# Side-chain replacements in a nanobody designed against a Sinomonas atrocyanea lipoprotein

The target is a lipoprotein from Sinomonas atrocyanea, or possibly one domain of it.

Target sequence: MLVPALLTAAALGLSGCSAQLSTKDSCAQYQSIEKNVSTLGGTPSSSQVSGVASQMGTLAQKASDDVKKDIAAIAEGLEGYANGDQSALSTSKVSGAVSHLHTVCSAG

Starting nanobody, numbered sequentially along the chain: EVQLVESGGGLVQAGESLRLSCAASGSTLSPRSVGWYRQPPGKQREGVAAINANGKTNYAESVKGRFAISKANAKNTVYLQMNSLRPEDTAVYYCKVFIWLTDYWGQGTQVTVSS

Modelled complex:
């Protein structure tokens, strides 16, 4: 049947998936992930936090150089928290990354 | 660093009003949940009011109808309007923002309500 070939061509044609994000787009994706986490009720489970850490790690790989290190630092903190280190997100490394990232992202 | 600074506290008589301010730097408050908490003398810190990213507010039962939380996004500031104050409202008041499962707290401002 000829139909399957047409579907695979459409799936493979998206160039945006491989390009490094602009700072603006990196900030938008970061803010979306942060907002989703801030709406979690109660104490999120280890698997929920690990899932967010994976999302943040994936974003860090494609984020602009302006914010890449900050996003990676937060992802690392989320991973530590998911693995039982309750202090992993309250370190000066994570706090500094949050402050720098939010400053860059608010400036535009 | 993310910093919060409370102001507007003081000594007032029962029935009077105060407005507390929480000014933020190192993060914007508008897309985030922000809360006011208080620690009465000799007691544990307790929640007072919160405002979420969508502007939805939530209040402790003891302050409903008397206190109002609001945001001034242009000033990166959250307010707590406290009306009809009572001696039991005496406490250190703190603002808090929640970022990445971590609470960031201000230093607090003292509110003292005399009878």
């Amino acid at each position: 049947m000829l139909v399957p070939a047409l579907l695979t061509a459409a799936a493979l044609g998206l160039s945006g998936c491989s390009a490094q994000l602009s700072t603006k787009d990196s900030c938008a994706q970061y803010q979306s992930i942060e907002k989703n986490v801030s709406t979690l009720g109660g104490t999120p489970s280890s698997s929920q936090v690990s899932g967010v850490a994976s999302q943040m790690g994936t974003l860090a790989q494609k984020a602009s150089d302006d914010v890449k290190k900050d996003i990676a630092a937060i992802a690392e903190g989320l991973e530590g928290y998911a693995n039982g280190d309750q202090s992993a997100l309250s370190t000066s490394k994570v706090s500094g990354a949050v402050s720098h990232l939010h400053t860059v992202c608010s400036a535009g | 660093e993310v910093q919060l600074v409370e102001s507007g506290g003081g000594l007032v008589q029962a029935g009077e009003s105060l407005r507390l301010s929480c000014a933020a730097s190192g993060s914007t408050l508008s897309p985030r949940s922000v809360g006011w908490y208080r620690q009465p003398p000799g007691k544990q810190r307790e929640g007072v009011a919160a405002i979420n990213a969508n502007g939805k507010t939530n209040y402790a039962e003891s302050v409903k109808g008397r206190f109002a939380i609001s945001k001034a996004n242009a000033k990166n500031t959250v307010y707590l309007q406290m009306n009809s104050l009572r001696p039991e409202d005496t406490a250190v008041y703190y603002c808090k923002v929640f970022i990445w499962l971590t609470d960031y707290w201000g230093q607090g401002t003292q509110v003292t309500v005399s009878s």

All structures and binding outcomes described here are computed predictions, not measurements.

## The CDR3 loop

The first mutant changes I to N at position 99, and predicted binding is reduced. Binder I99 packs against target V98 and H102, whereas with asparagine the complex cannot be modelled reliably. A polar amide is probably a poor substitute for that hydrocarbon surface.

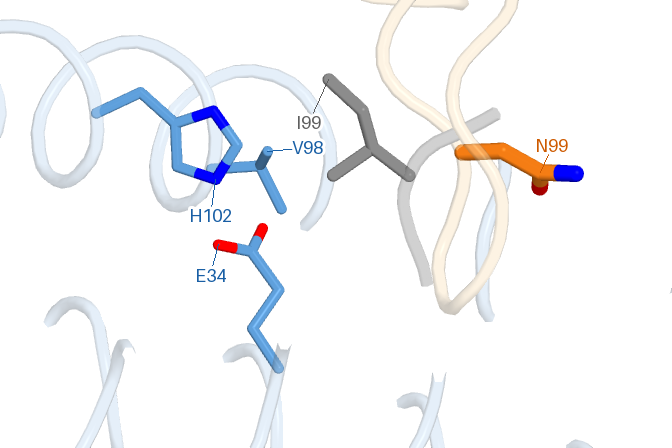
The I to N replacement at position 99 near target E34, V98 and H102, with the old side chain gray, the new one orange and target residues blue. Only one of the repeated predictions is pictured each time, with dashes for its possible hydrogen bonds; the discussion ignores those that don't recur across predictions.

With L to F at position 101, predicted binding is essentially unchanged. The ring keeps leucine's contacts with target V37, P44, V49, Y81 and L89 and also reaches L40 and L78. Meanwhile, binder S27 and R32 lose hydrogen bonds to target H102 and binder T28 gains one, so gains and losses may cancel. The parent sequence, meaning the best design so far, stays as it is.

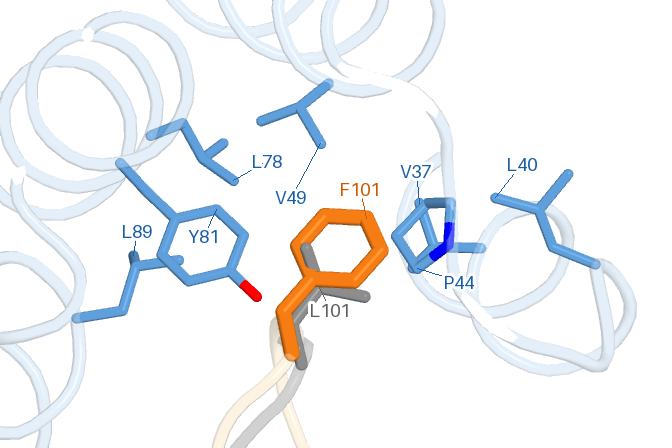
L to F at position 101, among target V37, L40, P44, V49, L78, Y81 and L89.

## CDR1, CDR2 and the target helices

The next mutant combines G to P at position 26 with P to V at position 31, both in CDR1. Predicted binding is greatly improved, and this becomes the parent sequence. Glycine only grazes the target, but proline rests against the helix at target S99, H102 and T103 and may also stiffen the loop. Neither residue at binder position 31 makes a lasting contact. The contacts point toward position 26, although the two effects are not separated.

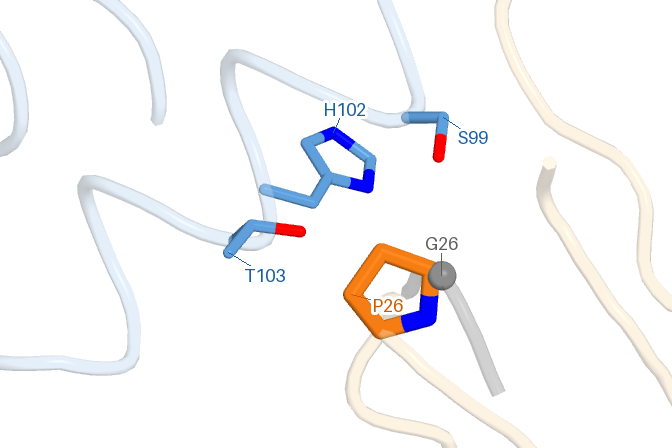
G to P at position 26, beside target S99, H102 and T103.

In CDR2, A to P at position 53 leaves predicted binding about the same. Alanine has no stable contact here and proline merely brushes target S38, apparently too little to matter. The replacement is not kept.

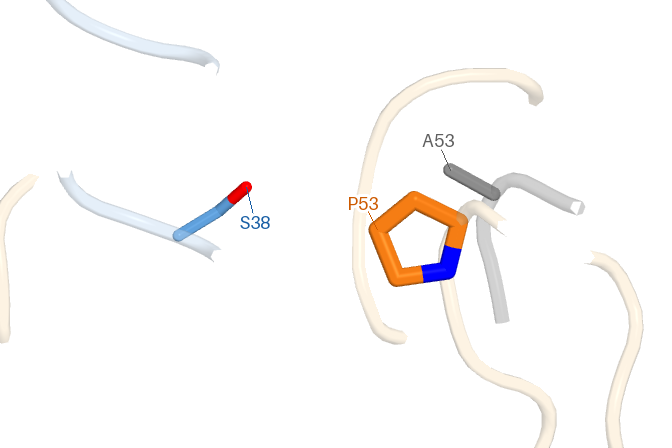
A to P at position 53, near target S38.

When R to L at position 32 is paired with L to F at position 101, predicted binding is improved, and both are carried forward. Binder R32 gives up a salt bridge to target E34 and a hydrogen bond to H102, and leucine packs against E34 instead. Binder F101 spreads more widely over the hydrophobic patch, adding target V37, L40, V49 and L78. Binder V31 now meets target K35, and binder S33 hydrogen-bonds to target S38. Phenylalanine alone was neutral in an earlier parent, so the gain may come from leucine or from the combination.

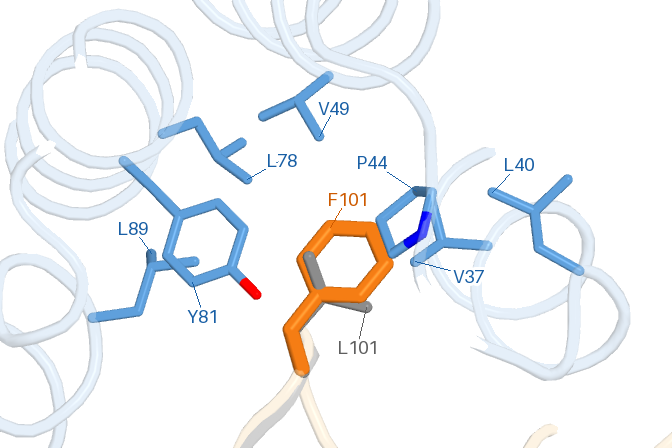
L to F at position 101, with target V37, L40, P44, V49, L78, Y81 and L89.

Predicted binding is sharply reduced by L to P at position 32, so leucine stays. Proline loses the packing against target E34, and binder P26 loses target H102. The binder's first two residues also shift from target S99 toward S92, S95 and V98. Proline's short reach and constrained backbone may disturb the seating of the whole loop.

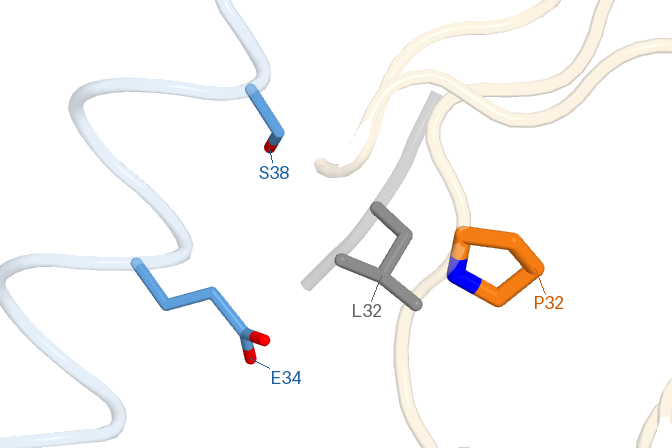
L to P at position 32, near target E34 and S38.

## The surface around target H102 and Y30

A mutant with I to V at position 99 shows reduced predicted binding and is set aside. Valine still touches target V98 but no longer H102, and binder V2 loses target S99. Being a carbon shorter than isoleucine, it may fill this space less well.

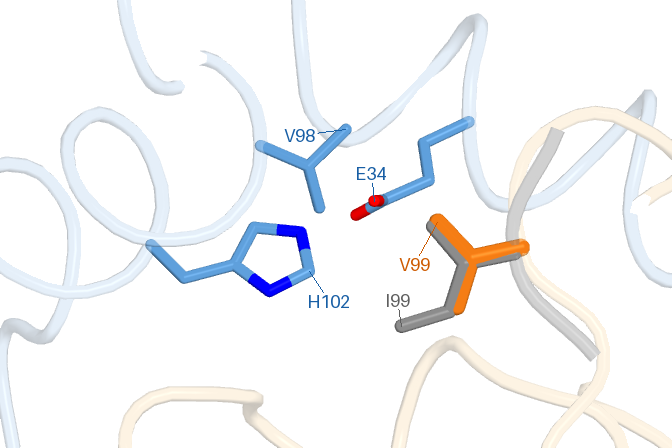
I to V at position 99, with target E34, V98 and H102.

For I to M at the same position, predicted binding is greatly reduced. No dependable binding geometry emerges to replace isoleucine's packing on target V98 and H102. Methionine is hydrophobic but unbranched and flexible, which suggests that shape matters here as well as hydrophobicity. The parent sequence retains I99.

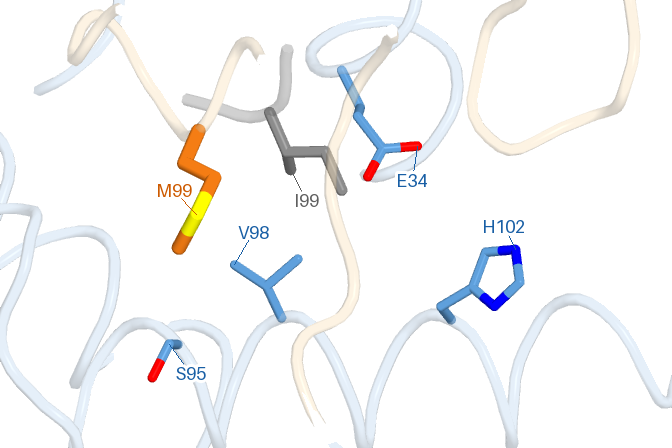
I to M at position 99, with target E34, S95, V98 and H102.

Introducing S to D at position 27 together with W to L at position 100 reduces predicted binding, and neither is kept. Aspartate loses serine's hydrogen bond and packing with target H102, while binder P26 slips off target H102 and T103. Leucine still touches target Y30, E34, V37 and M56, but lacks tryptophan's hydrogen bond to Y30 and its reach to I33, V52, I74 and L78. A less completely filled pocket is a plausible cause, though either replacement could be responsible.

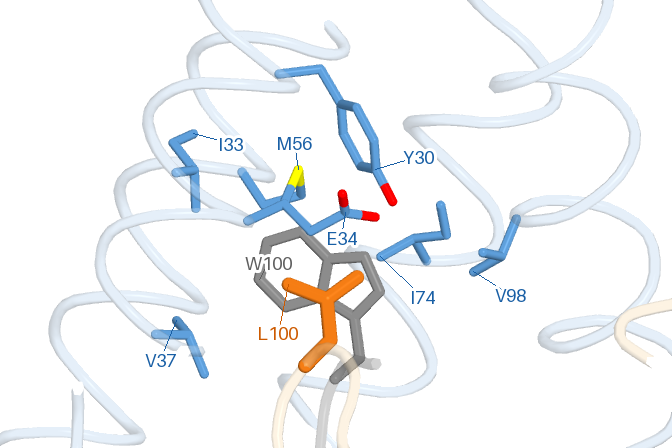
W to L at position 100, among target Y30, I33, E34, V37, M56, I74 and V98.

## The helix face from target E34 to T39

Predicted binding is effectively unchanged by V to A at position 31, and the parent sequence keeps valine. Alanine gives up the packing on target K35, while its backbone forms a hydrogen bond to target S38 and binder S33 loses bonds to that residue. This side chain seems to contribute little.

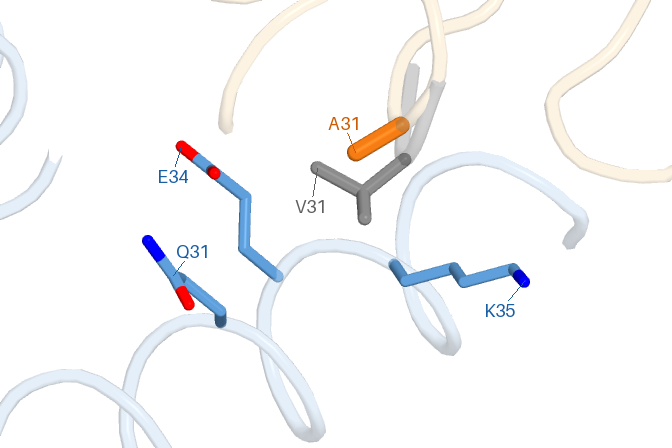
V to A at position 31, near target Q31, E34 and K35.

Changing L to V at position 32 strongly reduces predicted binding, and the mutant is dropped. Valine still packs on target E34, so the direct contact does not explain the loss. However, binder P26 and S27 both stop packing on target H102. As with proline, a shorter side chain may alter how CDR1 lies across the target.

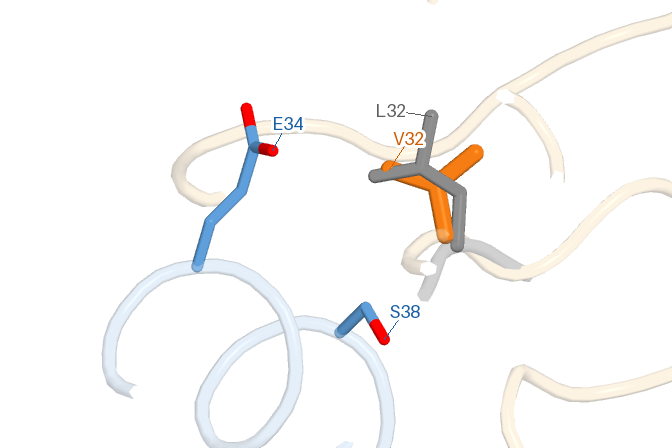
L to V at position 32, near target E34 and S38.

The replacement A to P at position 53 returns in the current parent sequence, and predicted binding is improved. Alanine now lies against target K35, and proline extends that packing to S38 and T39. The backbone of binder V31 takes over hydrogen bonding to target S38 from binder S33, and binder F101 loses target L40. The intervening replacements have probably brought CDR2 close enough for the proline ring to be useful. This mutant becomes the parent sequence.

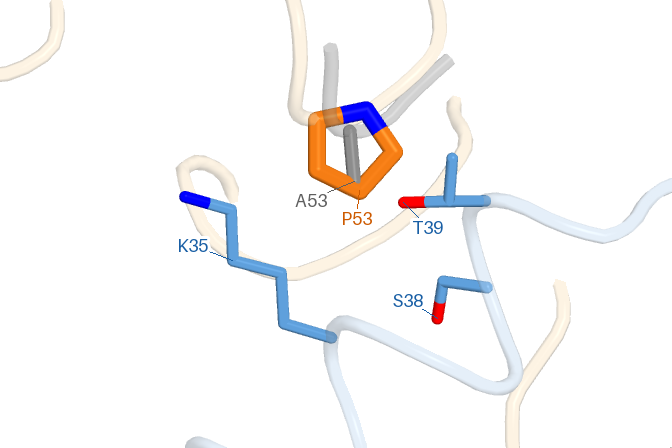
A to P at position 53, beside target K35, S38 and T39.

## The hydrophobic patch beneath CDR3

With F to K at position 101, predicted binding is severely reduced, so phenylalanine remains. The ring packs on target V37, P44, V49, L78 and L89, whereas the lysine mutant has no trustworthy placement. Burying a charge among these nonpolar residues is likely to be costly.

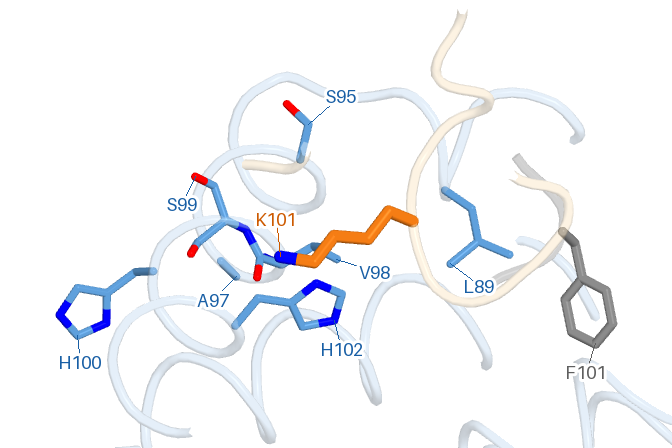
F to K at position 101, with the mutant laid onto the parent's pose and target L89, S95, A97, V98, S99, H100 and H102 drawn.

Another mutant carries W to T at position 100 and T to L at position 102. Its predicted binding is greatly reduced, and it is discarded. The modelled complex is too uncertain to read contacts from. Threonine is presumably too small for tryptophan's pocket, and leucine lacks the hydroxyl with which binder T102 can bond to the backbone of target L89. Their separate costs are unknown.

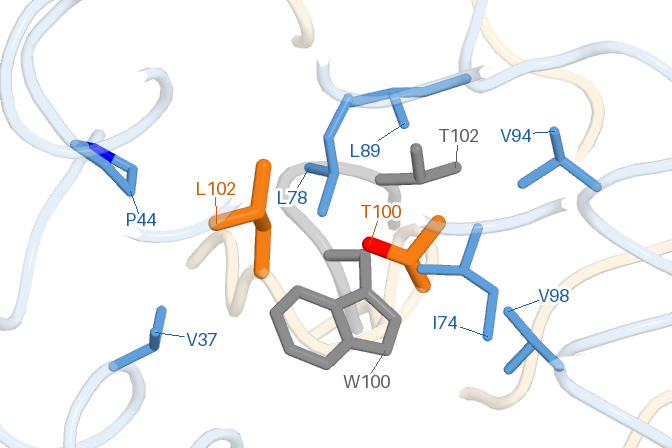
W to T at position 100 and T to L at position 102, with target V37, P44, I74, L78, L89, V94 and V98.

## The CDR1 and CDR3 loops between the helices

Repeating I to V at position 99 in this parent again gives reduced predicted binding, and isoleucine stays. This time valine touches both target V98 and H102, just as isoleucine does, so the contacts offer no explanation.

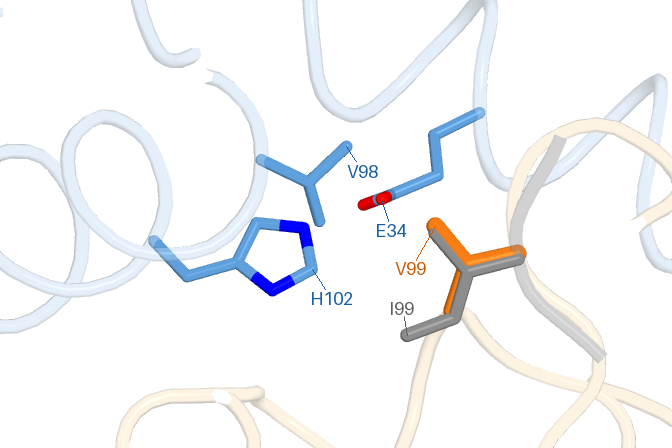
I to V at position 99, beside target E34, V98 and H102.

Predicted binding is much reduced with L to S at position 32, which is not adopted. Serine only skims target E34 and S38, and new packing of binder V31 on target Q31 and E34 does not compensate. Taken with proline and valine, this suggests that the position needs the length and bulk that leucine supplies.

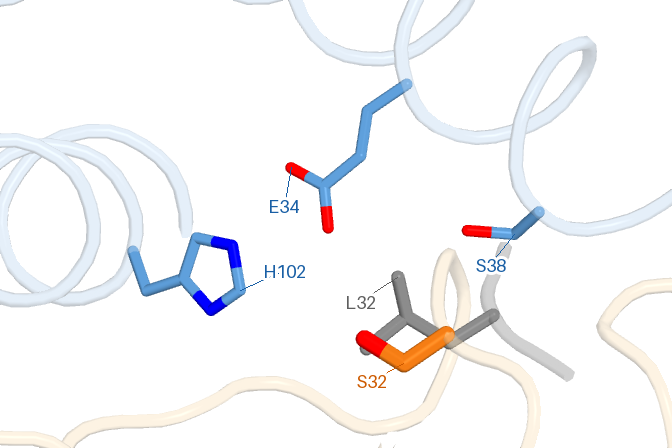
L to S at position 32, with target E34, S38 and H102.

Combining P to T at position 26 with I to V at position 99 heavily reduces predicted binding, and the parent sequence stands. Threonine keeps target S99 but loses H102 and T103, and valine also loses H102. Binder T102 no longer bonds to the backbone of target L89. Valine alone costs less in the same parent, which implies that removing the proline adds to the loss.

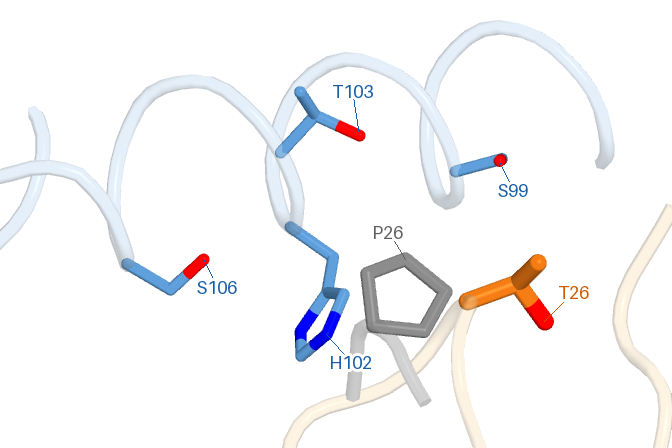
P to T at position 26, with target S99, H102, T103 and S106.

Replacing F with P at position 98, in CDR3, improves predicted binding, and the replacement is kept. Both residues make only glancing contact with target S38, and binder I99 even loses target V98, so the contacts do not account for the gain. Proline may instead hold CDR3 in a suitable conformation.

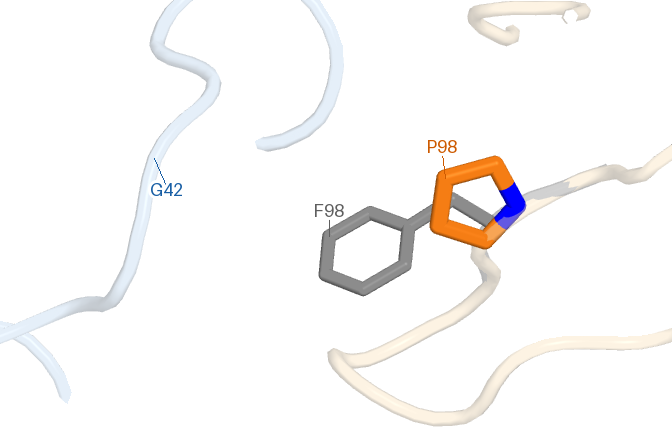
F to P at position 98, near target G42.

## The interface as a whole

This last mutant is the best design overall, with a confidently modelled interface and predicted binding greatly improved over the start. It carries binder P26, V31, L32, P53, P98 and F101.

Final sequence: EVQLVESGGGLVQAGESLRLSCAASPSTLSVLSVGWYRQPPGKQREGVAAINPNGKTNYAESVKGRFAISKANAKNTVYLQMNSLRPEDTAVYYCKVPIWFTDYWGQGTQVTVSS

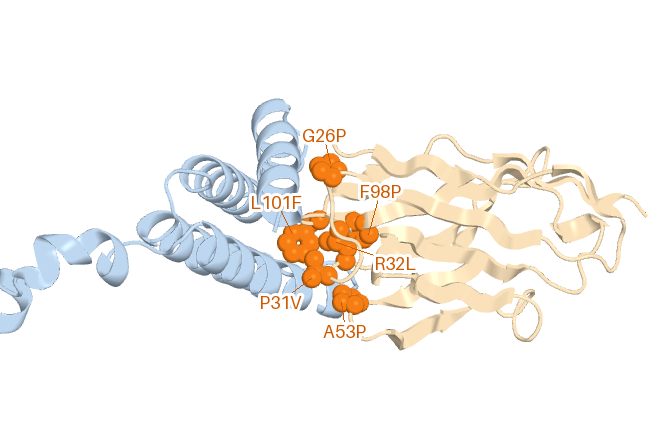
The final complex, with the target pale blue, the binder pale orange and side chains that differ from the start shown as orange spheres.

The predictions favor a binder that fills the target's hydrophobic surface from CDR3. Tryptophan at position 100 spans the pocket from target I33 and V37 to M56 and L78, and hydrogen-bonds to Y30. Position 101 suits phenylalanine or leucine against target P44, V49 and L89. Isoleucine is preferred at position 99, next to target H102, while binder T102 bonds to the backbone of target L89.

Around this core, the predictions favor binder P26 and S27 against target H102, and leucine at position 32 against target E34. Position 31 accepts valine or alanine. Proline helps at position 98, and at position 53 once CDR2 lies against the target helix.

The choices predicted to weaken binding are lysine at position 101, asparagine, valine or methionine at 99, and proline, valine or serine at 32. Smaller side chains at position 100 also appear best avoided, although they are tested only alongside other replacements.